The starting design is an antibody Fv directed at an HTH hxlR-type domain-containing protein from Candidatus Thorarchaeota.

Target sequence: MDARDVILHLFENERLRRVLIQLYEGKKSFTALRGEARVGSNATLSRDLEFLDSAGLIVNIFQRTDEGSYSYYELNSYGKRVAQIVLELERTLDKKLGETLVAQ

Starting design: VH: QVQLQQPGAELVKPGASVKLSCKASGYIFTLLSINWVKQRPGQGLEWIGNVHPYSGVANYNEKFKNKATLTVDTSSSTAYMQLSSLTSDDSAFYYCVRLFNYKFDYWGQGTLVTVSA VL: EIVMTQAAPSVPVTPGESVSISCRSSKSVLGGDGIIYLNWFLQRPGQSPQLLIYRVSNRFSGVPDRFSGSGSETAFTLRTSRVEAEDVGVYYCMQLDDYPRTFGSGTKLELK

The predicted pose of the binder on its target:
């Protein structure tokens, strides 16, 4: 998977961006992330996380305790930078488009 | 430097609604959720809910789900909380606060809402 | 809902003394990741709350090292080892492990 493919998927898929950005504020369990990012199914979130993991943007930390097994997800340093760049690019483009709409 | 700016006070009549603002600066607004906290004068703190500015998804404390509506305007980096059907029980300070790495690290100054006839 | 209890509503102190403030949760706040997301705040008179301690025992940036936190799954303590006038105010614990997020009832630190 190359950087162009990652860029294309991120900018074409709002749900994938919601998952990425939600993780910026801190690590999340699968269940918390699904609700907070408003992802419609477990299968969909699993595919989103597999993509983000294959792109090298997140880590999955598995933990087994006496009460059960838990997975949680967090952005690595690259994922945090990518999240910031995505939002900065969107803000820059929205500002220009907003100026055009106001001028109408 | 991170700031959350809130108006100092709002005077409103019973039965009305009010929309409180929280303007963020010093960081990328859409990266982090904004949380809202109620404090009656001289009393403790209650978490009302949060909203993530990128997705617009809100989570509410059940106590407040029929009282508060949390929204954002990303173009102005401003979070809003609308309080409806105001009563004297709603007279309180209302704070916005951001969440980062499970820390409520930066708080607004709070808006004192006074519900009076 | 996890109820956070601070049994002492106020604690009078003499400047220079050490003080401990307790907080208990109605359930374990130990997350599945093995981390306890417990914050402590100070609200000075007329001010908004400010973060002192996160994850039980970590001081937030700019917080004096006389403040420390400790605890386990349900019992938590904030300690300040040399009370100064600027430490006057109300101290709150808060859990961020579960929804809804909940605060303790507060403990007011008062100088004698």
């Amino acid at each position: 998977m190359d950087a162009r493919d990652v860029i294309l998927h991120l900018f074409e898929n709002e749900r994938l961006r919601r998952v990425l950005i939600q993780l910026y504020e801190g690590k999340k369990s699968f269940t918390a992330l699904r609700g907070e990012a408003r992802v419609g199914s477990n299968a969909t979130l699993s595919r989103d996380l597999e993509f983000l993991d294959s792109a090298g943007l997140i880590v999955n930390i598995f933990q087994r305790t006496d009460e059960g097994s838990y997975s949680y997800y967090e952005l690595n340093s690259y994922g945090k930078r990518v999240a910031q760049i995505v939002l900065e690019l969107e803000r820059t483009l929205d500002k220009k488009l907003g100026e055009t709409l106001v001028a109408q | 430097q991170v700031q959350l700016q809130q108006p100092g006070a709002e005077l409103v009549k019973p039965g009305a609604s009010v929309k409180l603002s929280c303007k963020a600066s010093g960081y990328i607004f859409t990266l982090l959720s904004i949380n809202w906290v109620k404090q009656r004068p001289g009393q403790g703190l209650e978490w009302i809910g949060n909203v993530h500015p990128y997705s617009g998804v809100a989570n509410y404390n059940e106590k407040f789900k029929n009282k508060a509506t949390l929204t954002v305007d990303t173009s102005s980096s401003t979070a809003y909380m609308q309080l409806s059907s105001l009563t004297s029980d709603d007279s309180a300070f209302y704070y916005c606060v951001r969440l980062f790495n499970y820390k409520f690290d930066y708080w607004g100054q709070g808006t004192l809402v006074t519900v009076s006839a | 809902e996890i109820v956070m209890t601070q049994a002492a509503p106020s604690v009078p102190v003499t400047p220079g003394e050490s003080v401990s403030i307790s907080c208990r949760s109605s359930k374990s706040v130990l997350g599945g990741d093995g981390i306890i997301y417990l914050n402590w705040f100070l609200q000075r008179p007329g001010q908004s709350p400010q973060l002192l301690i996160y994850r039980v025992s970590n001081r937030f940036s700019g917080v004096p090292d006389r403040f420390s936190g400790s605890g386990s799954e349900t019992a938590f303590t904030l300690r300040t080892s040399r009370v100064e006038a600027e430490d006057v105010g109300v101290y709150y614990c808060m859990q961020l492990d579960d929804y809804p997020r909940t605060f303790g009832s507060g403990t007011k630190l008062e100088l004698k």

Residues are numbered sequentially along each chain, not by an antibody convention. All structures and binding effects described here come from computation, not experiment.

The heavy chain supplies most of the interface. Its CDR-H1 and CDR-H2 loops lie across the target helices carrying Arg17 to Glu25 and Gln84 to Glu90, while CDR-H3 follows the target into the loop at Gly26 and Lys27. The light chain reaches target Lys27, Glu36 and Tyr72.

## Step 1: heavy-chain 31, 54 and 99

Heavy-chain p.Leu31Thr, p.Tyr54Leu and p.Leu99Phe come together. Leu31 packs against target Tyr24 and Leu87, and Leu99 grazes target Glu25. Tyr54 hydrogen-bonds to target Arg17 and Glu90 and rests against Arg18, Ile21 and Leu87.

These mutations may leave the binder far less potent than the best design so far, and no reliable pose is predicted. Leucine cannot make tyrosine's side-chain hydrogen bonds, a plausible but unisolated cause.

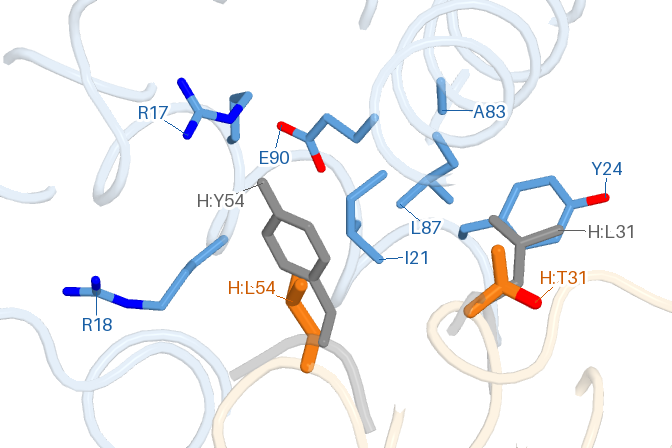
Heavy-chain p.Tyr54Leu and p.Leu31Thr near target Arg17, Tyr24, Leu87 and Glu90, with old side chains gray, new ones orange and target residues blue. Throughout, dashed lines are the polar contacts of just the one model drawn; only those that persist from model to model count as bonds in the text.

## Step 2: light-chain 35

Light-chain p.Ile35Asp replaces a CDR-L1 residue that only brushes target Lys27.

With this mutation, predicted binding improves, and Asp35 is carried forward. It forms a salt bridge to target Lys27, as light-chain Asp33 already does. A carboxylate probably suits this positive site better than a hydrocarbon.

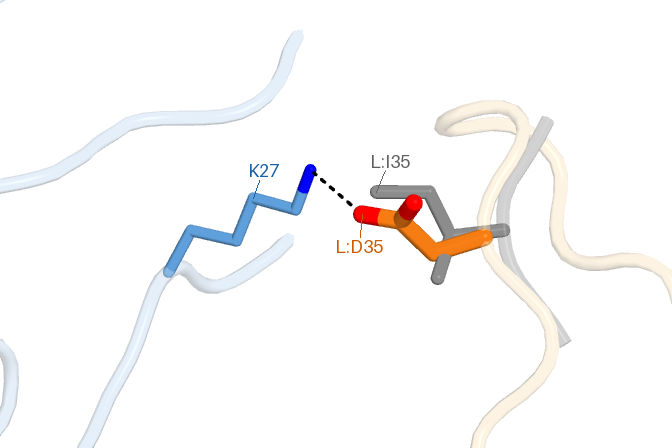
Light-chain p.Ile35Asp beside target Lys27.

## Step 3: heavy-chain 52

Heavy-chain p.His52Tyr enlarges a CDR-H2 ring that rests on target Gln22.

The variant should bind less tightly than the best design so far. Tyr52 touches target Gln22 and Glu36, and light-chain Glu73 now lies near target Glu67. That repulsion may contribute, but the local contacts do not explain the loss.

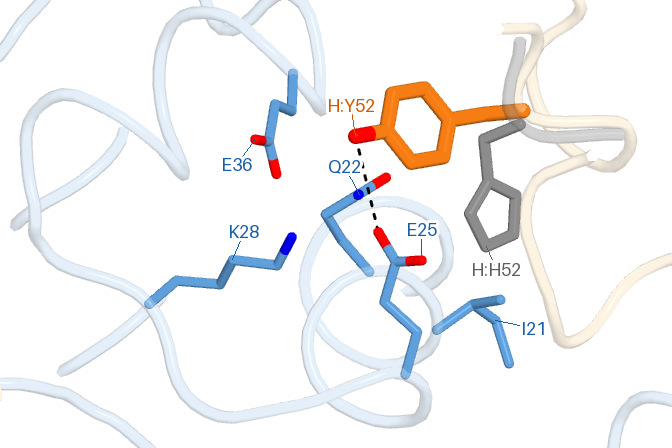
Heavy-chain p.His52Tyr near target Gln22, Glu25 and Glu36.

## Step 4: heavy-chain 32 and 57

Heavy-chain p.Leu32Arg and p.Val57Asp introduce charges. Leu32 lies against target Tyr24 and Glu25, and Val57 against target Arg38.

The variant shows greatly reduced binding in the prediction, with no dependable pose. Although each new charge complements a target neighbour, these sites may depend more on nonpolar packing.

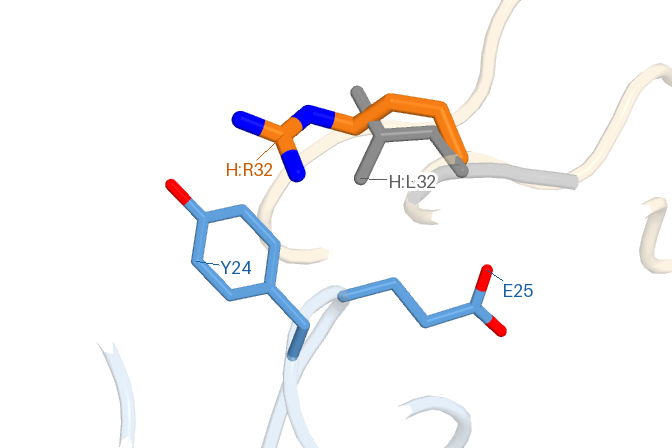
Heavy-chain p.Leu32Arg near target Tyr24 and Glu25, with the variant overlaid on the earlier design's pose.

## Step 5: heavy-chain 101, light-chain 33 and 99

Consider heavy-chain p.Asn101Tyr with light-chain p.Asp33Glu and p.Tyr99Trp. Asn101 shares a backbone hydrogen bond with target Glu25. Asp33 pairs with target Lys27 and touches Tyr72, while Tyr99 hydrogen-bonds to target Glu36.

The combination is predicted to hurt binding badly, leaving the pose uncertain. All three side chains grow, so crowding is possible, but no single culprit emerges.

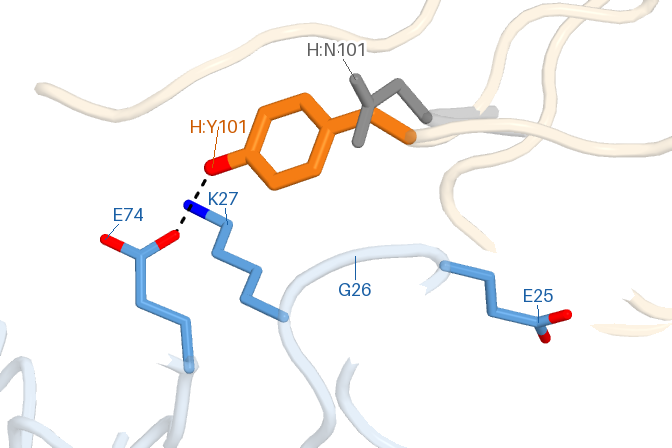
Heavy-chain p.Asn101Tyr near target Glu25, Gly26 and Lys27.

## Step 6: heavy-chain 52 and 102

Heavy-chain p.His52Phe accompanies p.Tyr102Met. His52 contacts target Gln22, while Tyr102 covers target Gly26 and hydrogen-bonds to the Lys27 backbone.

Modelled binding with this pair worsens sharply, and no convincing complex forms. Methionine lacks tyrosine's ring and hydroxyl, which may loosen the hold on the target loop.

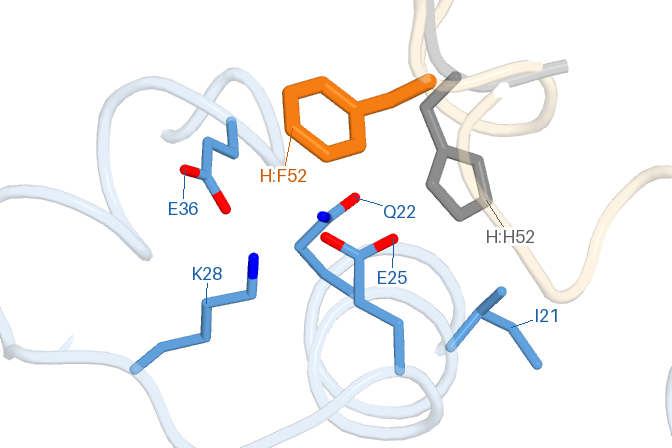
Heavy-chain p.His52Phe near target Gln22, Glu25 and Glu36.

## Step 7: heavy-chain 56 and 99

Heavy-chain p.Gly56Arg and p.Leu99Gln alter peripheral residues. Gly56 has no consistent target contact, and Leu99 skims target Glu25.

The pair may make the binder more potent than the best design so far, according to the prediction, and both are kept. Neither residue adds contacts itself. However, heavy-chain Ser55 leaves target Arg18 to hydrogen-bond with the Glu36 backbone and Arg38, and heavy-chain Phe100 gains target Glu25. Light-chain Tyr99 loses its bond to target Glu36. The benefit seems indirect, perhaps a reseating of the loops.

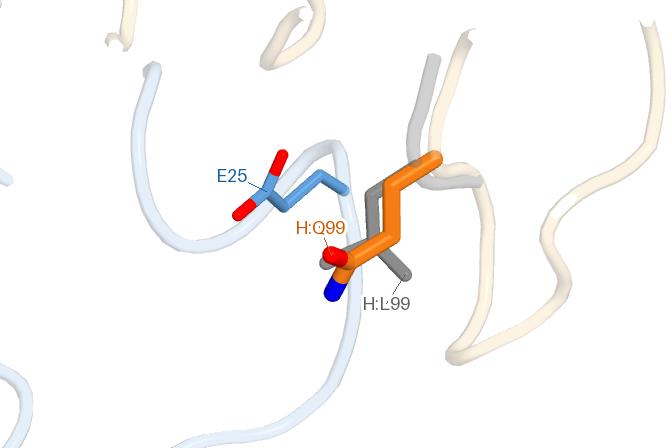
Heavy-chain p.Leu99Gln beside target Glu25.

## Step 8: heavy-chain 31, light-chain 32 and 35

Heavy-chain p.Leu31Trp joins light-chain p.Gly32Ser and p.Asp35Glu. Leu31 now sits among target Ile21, Tyr24 and Leu87. The Gly32 backbone bonds to target Tyr72, and Asp35 pairs with target Lys27.

With these mutations, computed binding weakens. Glu35 keeps the salt bridge, Ser32 bonds to target Ser29 and Ser71, and Trp31 additionally reaches target Gln84. Yet heavy-chain Ile28 loses target Gln84, Leu87 and Glu88, suggesting that the bulky indole may displace its neighbour.

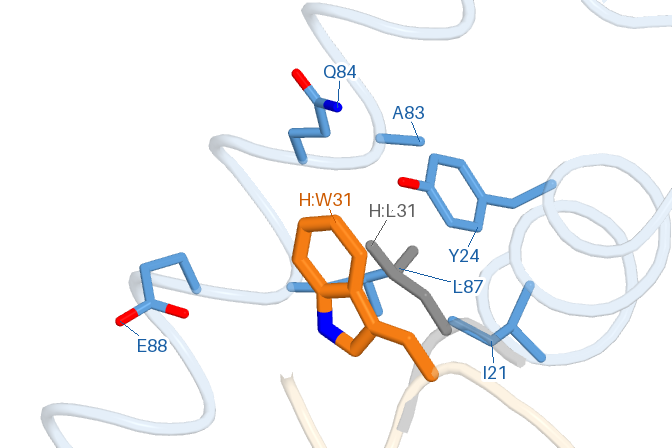
Heavy-chain p.Leu31Trp among target Ile21, Tyr24, Gln84 and Leu87.

## Step 9: heavy-chain 31, 54 and 55

The mutations are heavy-chain p.Leu31Ile, p.Tyr54Met and p.Ser55Arg. Leu31 and Tyr54 share target Ile21 and Leu87, Tyr54 bridges target Arg17 and Glu90, and Ser55 bonds to target Glu36 and Arg38.

This variant should bind far less tightly than the best design so far, and its placement is unresolved. Losing the tyrosine's bonds could be responsible, as could putting arginine beside target Arg38.

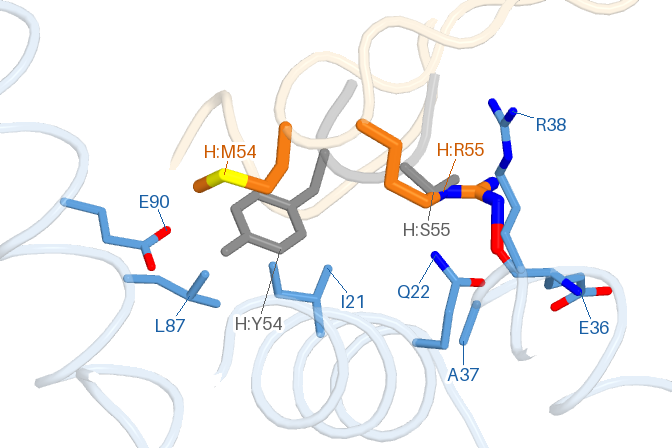
Heavy-chain p.Tyr54Met and p.Ser55Arg near target Ile21, Glu36, Arg38 and Glu90.

## Step 10: heavy-chain 28 and 33

Heavy-chain p.Ile28Leu and p.Ser33Met both fall in CDR-H1. Ile28 lies along target Gln84, Leu87 and Glu88. Ser33 bonds to target Glu25 through both backbone and side chain.

The variant shows reduced predicted binding. Leu28 trades target Gln84 for Arg91, and Met33 merely leans on target Glu25. Heavy-chain Gln99 gains a bond to that glutamate, but probably cannot make up for the serine.

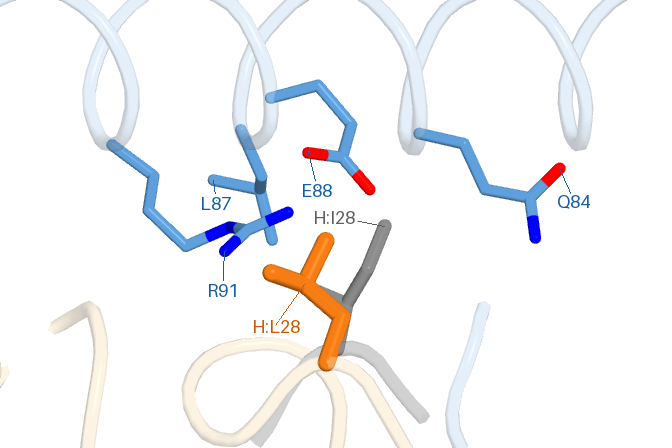
Heavy-chain p.Ile28Leu near target Gln84, Leu87, Glu88 and Arg91.

## Step 11: heavy-chain 30, 52 and 100

Take heavy-chain p.Thr30Gly, p.His52Phe and p.Phe100Tyr. Thr30 hardly reaches target Ile21 and Leu87, His52 rests on target Gln22, and Phe100 contacts target Tyr24 and Glu25.

The set is predicted to help binding, and all three are retained. Phe52 spreads across target Gln22, Glu25 and Glu36, and heavy-chain Ser55 gains target Ala37. Gly30 and Tyr100 keep their predecessors' contacts. Broader packing may help, though the credit cannot be divided. Since Phe52 is tolerated here, p.Tyr102Met becomes the likelier problem in step 6.

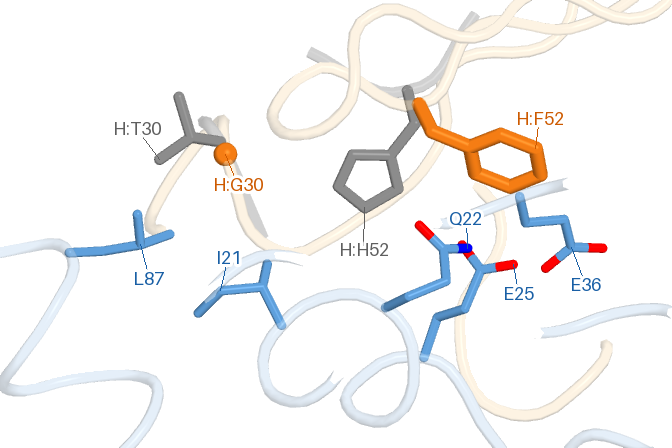
Heavy-chain p.His52Phe and p.Thr30Gly near target Ile21, Gln22, Glu25, Glu36 and Leu87.

## Step 12: light-chain 31

Light-chain p.Gly31Ser adds a side chain where there is no lasting target contact.

Predicted binding with Ser31 holds, so the glycine stays. The serine just grazes target Tyr70. Heavy-chain bonds to target Arg38 and Arg91 appear while contacts with Glu25, Glu36 and Ala37 disappear, and these shifts may cancel.

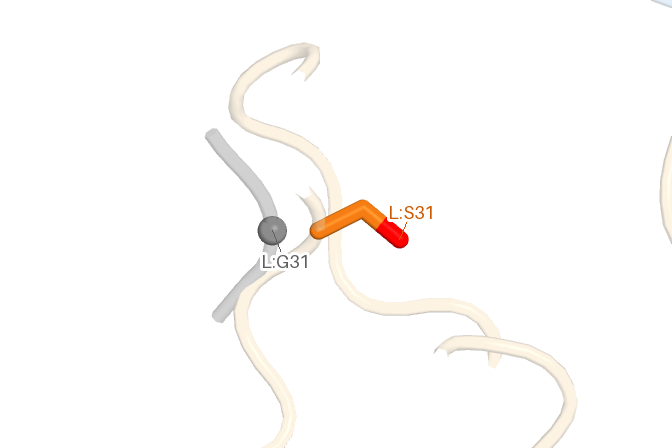
Light-chain p.Gly31Ser, with the old binder overlaid on the new pose and no target residue close enough to draw.

## Step 13: heavy-chain 54, 55 and 102

Heavy-chain p.Tyr54Arg, p.Ser55Leu and p.Tyr102Val remove three hydroxyls. Tyr54 bonds to target Arg17 and Glu90, Ser55 to target Glu36 and Arg38, and Tyr102 to the target Lys27 backbone.

These mutations may render the binder much less potent than the best design so far, with no trustworthy pose predicted. Several hydrogen bonds are at stake, and target Arg17 and Arg18 could repel the new arginine.

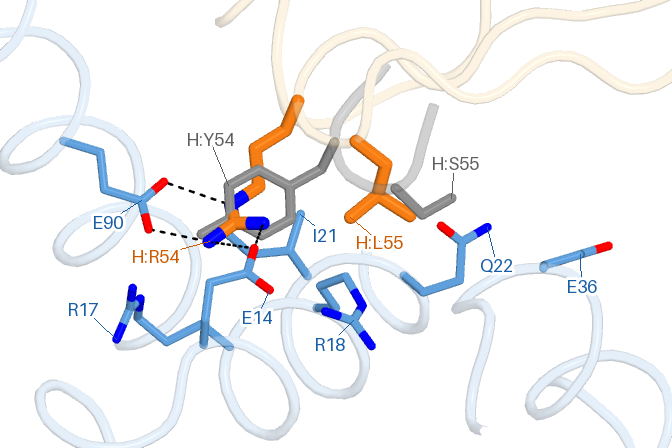
Heavy-chain p.Tyr54Arg and p.Ser55Leu near target Arg17, Arg18, Glu36 and Glu90.

## Step 14: heavy-chain 52

Heavy-chain p.Phe52Leu removes the ring lying on target Gln22, Glu25 and Glu36.

With leucine, modelled binding holds steady, and Phe52 remains. Leu52 contacts target Ile21 and Gln22, while heavy-chain Ala58 and Asn59 gain bonds to target Arg38 and a few other contacts lapse. Aromaticity appears dispensable here.

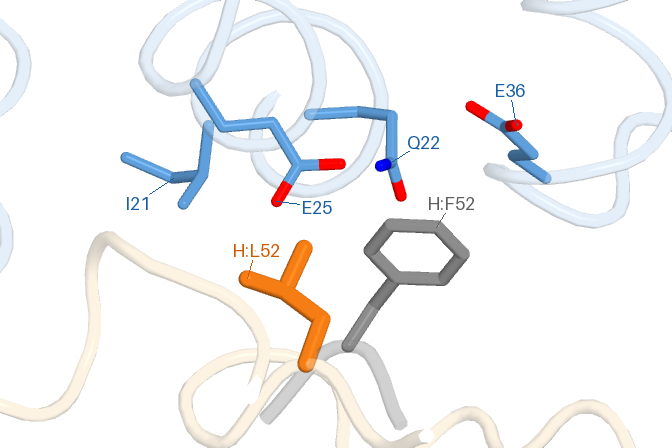
Heavy-chain p.Phe52Leu near target Ile21, Gln22, Glu25 and Glu36.

## Step 15: heavy-chain 30, 52 and 101

Heavy-chain p.Gly30Tyr, p.Phe52Tyr and p.Asn101Tyr install three tyrosines. Gly30 skirts target Ile21 and Leu87, Phe52 spans target Gln22, Glu25 and Glu36, and Asn101 bonds to the target Glu25 backbone.

The variant should bind less tightly than the best design so far. Tyr30 reaches target Leu87 and Arg91, Tyr52 bonds to target Glu36, and Tyr101 adds a bond to target Lys80. Meanwhile, heavy-chain Tyr52 and Tyr100 lose target Glu25, and heavy-chain Leu31 loses target Ala83. The added bulk may disturb the central fit, and Tyr52 is also unfavourable alone in step 3.

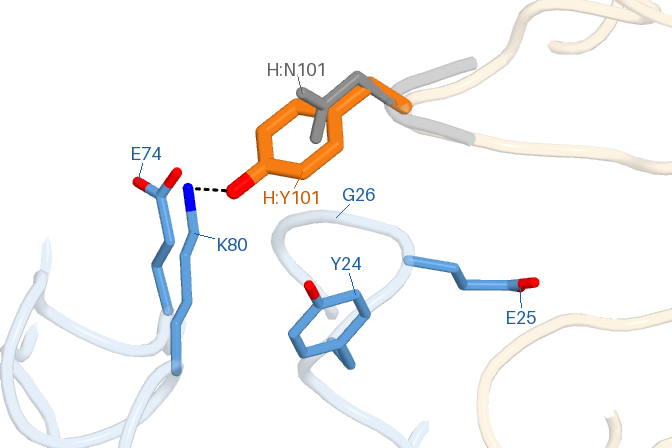
Heavy-chain p.Asn101Tyr near target Glu25, Gly26 and Lys80.

## Step 16: heavy-chain 55

Heavy-chain p.Ser55Thr adds a methyl group to a residue that bonds to target Glu36 and Arg38 and touches Ala37.

The variant shows essentially unchanged predicted binding and is not adopted. Thr55 preserves both bonds and packs against target Arg18 and Glu36, so a small hydroxyl side chain seems sufficient.

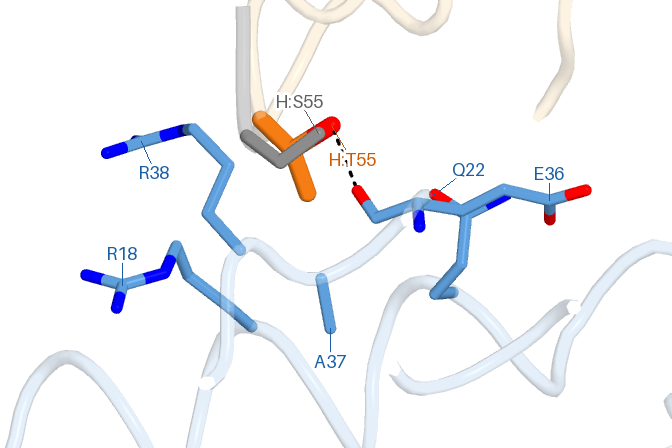
Heavy-chain p.Ser55Thr near target Arg18, Glu36, Ala37 and Arg38.

## The resulting design

The best design overall comes from step 11. It carries light-chain p.Ile35Asp and heavy-chain p.Thr30Gly, p.His52Phe, p.Gly56Arg, p.Leu99Gln and p.Phe100Tyr. It is predicted to bind far better than the start, with a confidently modelled interface.

Final sequence: VH: QVQLQQPGAELVKPGASVKLSCKASGYIFGLLSINWVKQRPGQGLEWIGNVFPYSRVANYNEKFKNKATLTVDTSSSTAYMQLSSLTSDDSAFYYCVRQYNYKFDYWGQGTLVTVSA VL: EIVMTQAAPSVPVTPGESVSISCRSSKSVLGGDGDIYLNWFLQRPGQSPQLLIYRVSNRFSGVPDRFSGSGSETAFTLRTSRVEAEDVGVYYCMQLDDYPRTFGSGTKLELK

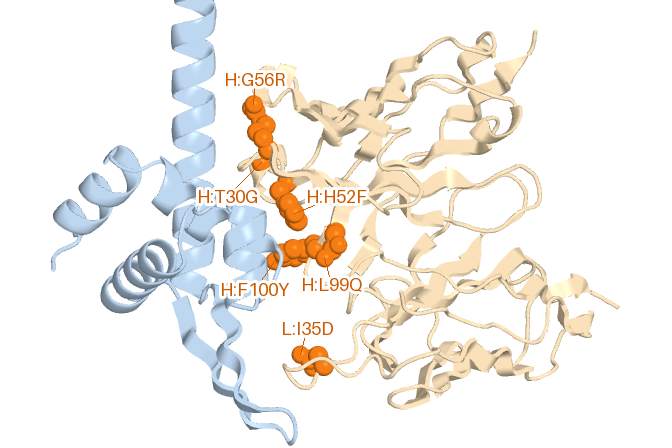
The whole final complex, with the target pale blue, the binder pale orange and side chains that differ from the start as orange spheres.

## What this target wants

The predictions favor medium-sized nonpolar residues at heavy-chain 28, 31 and 32, covering the helical surface around target Ile21, Tyr24 and Leu87. Phenylalanine or leucine suits heavy-chain 52. Small hydroxyl side chains fit heavy-chain 33, bonding to target Glu25, and heavy-chain 55, bonding to the target Glu36 backbone. Aspartates at light-chain 33 and 35 complement target Lys27, and the latter is the only gain traced to a single mutation.

The predictions also favor keeping heavy-chain Tyr54, between target Arg17 and Glu90, and heavy-chain Tyr102, against the target loop. Every variant replacing either loses its reliable pose, though always alongside other mutations. They argue against tyrosine at heavy-chain 52 and, less certainly, against tryptophan at heavy-chain 31, charges at heavy-chain 32 and 57, and large side chains at heavy-chain 33, 55 and 101.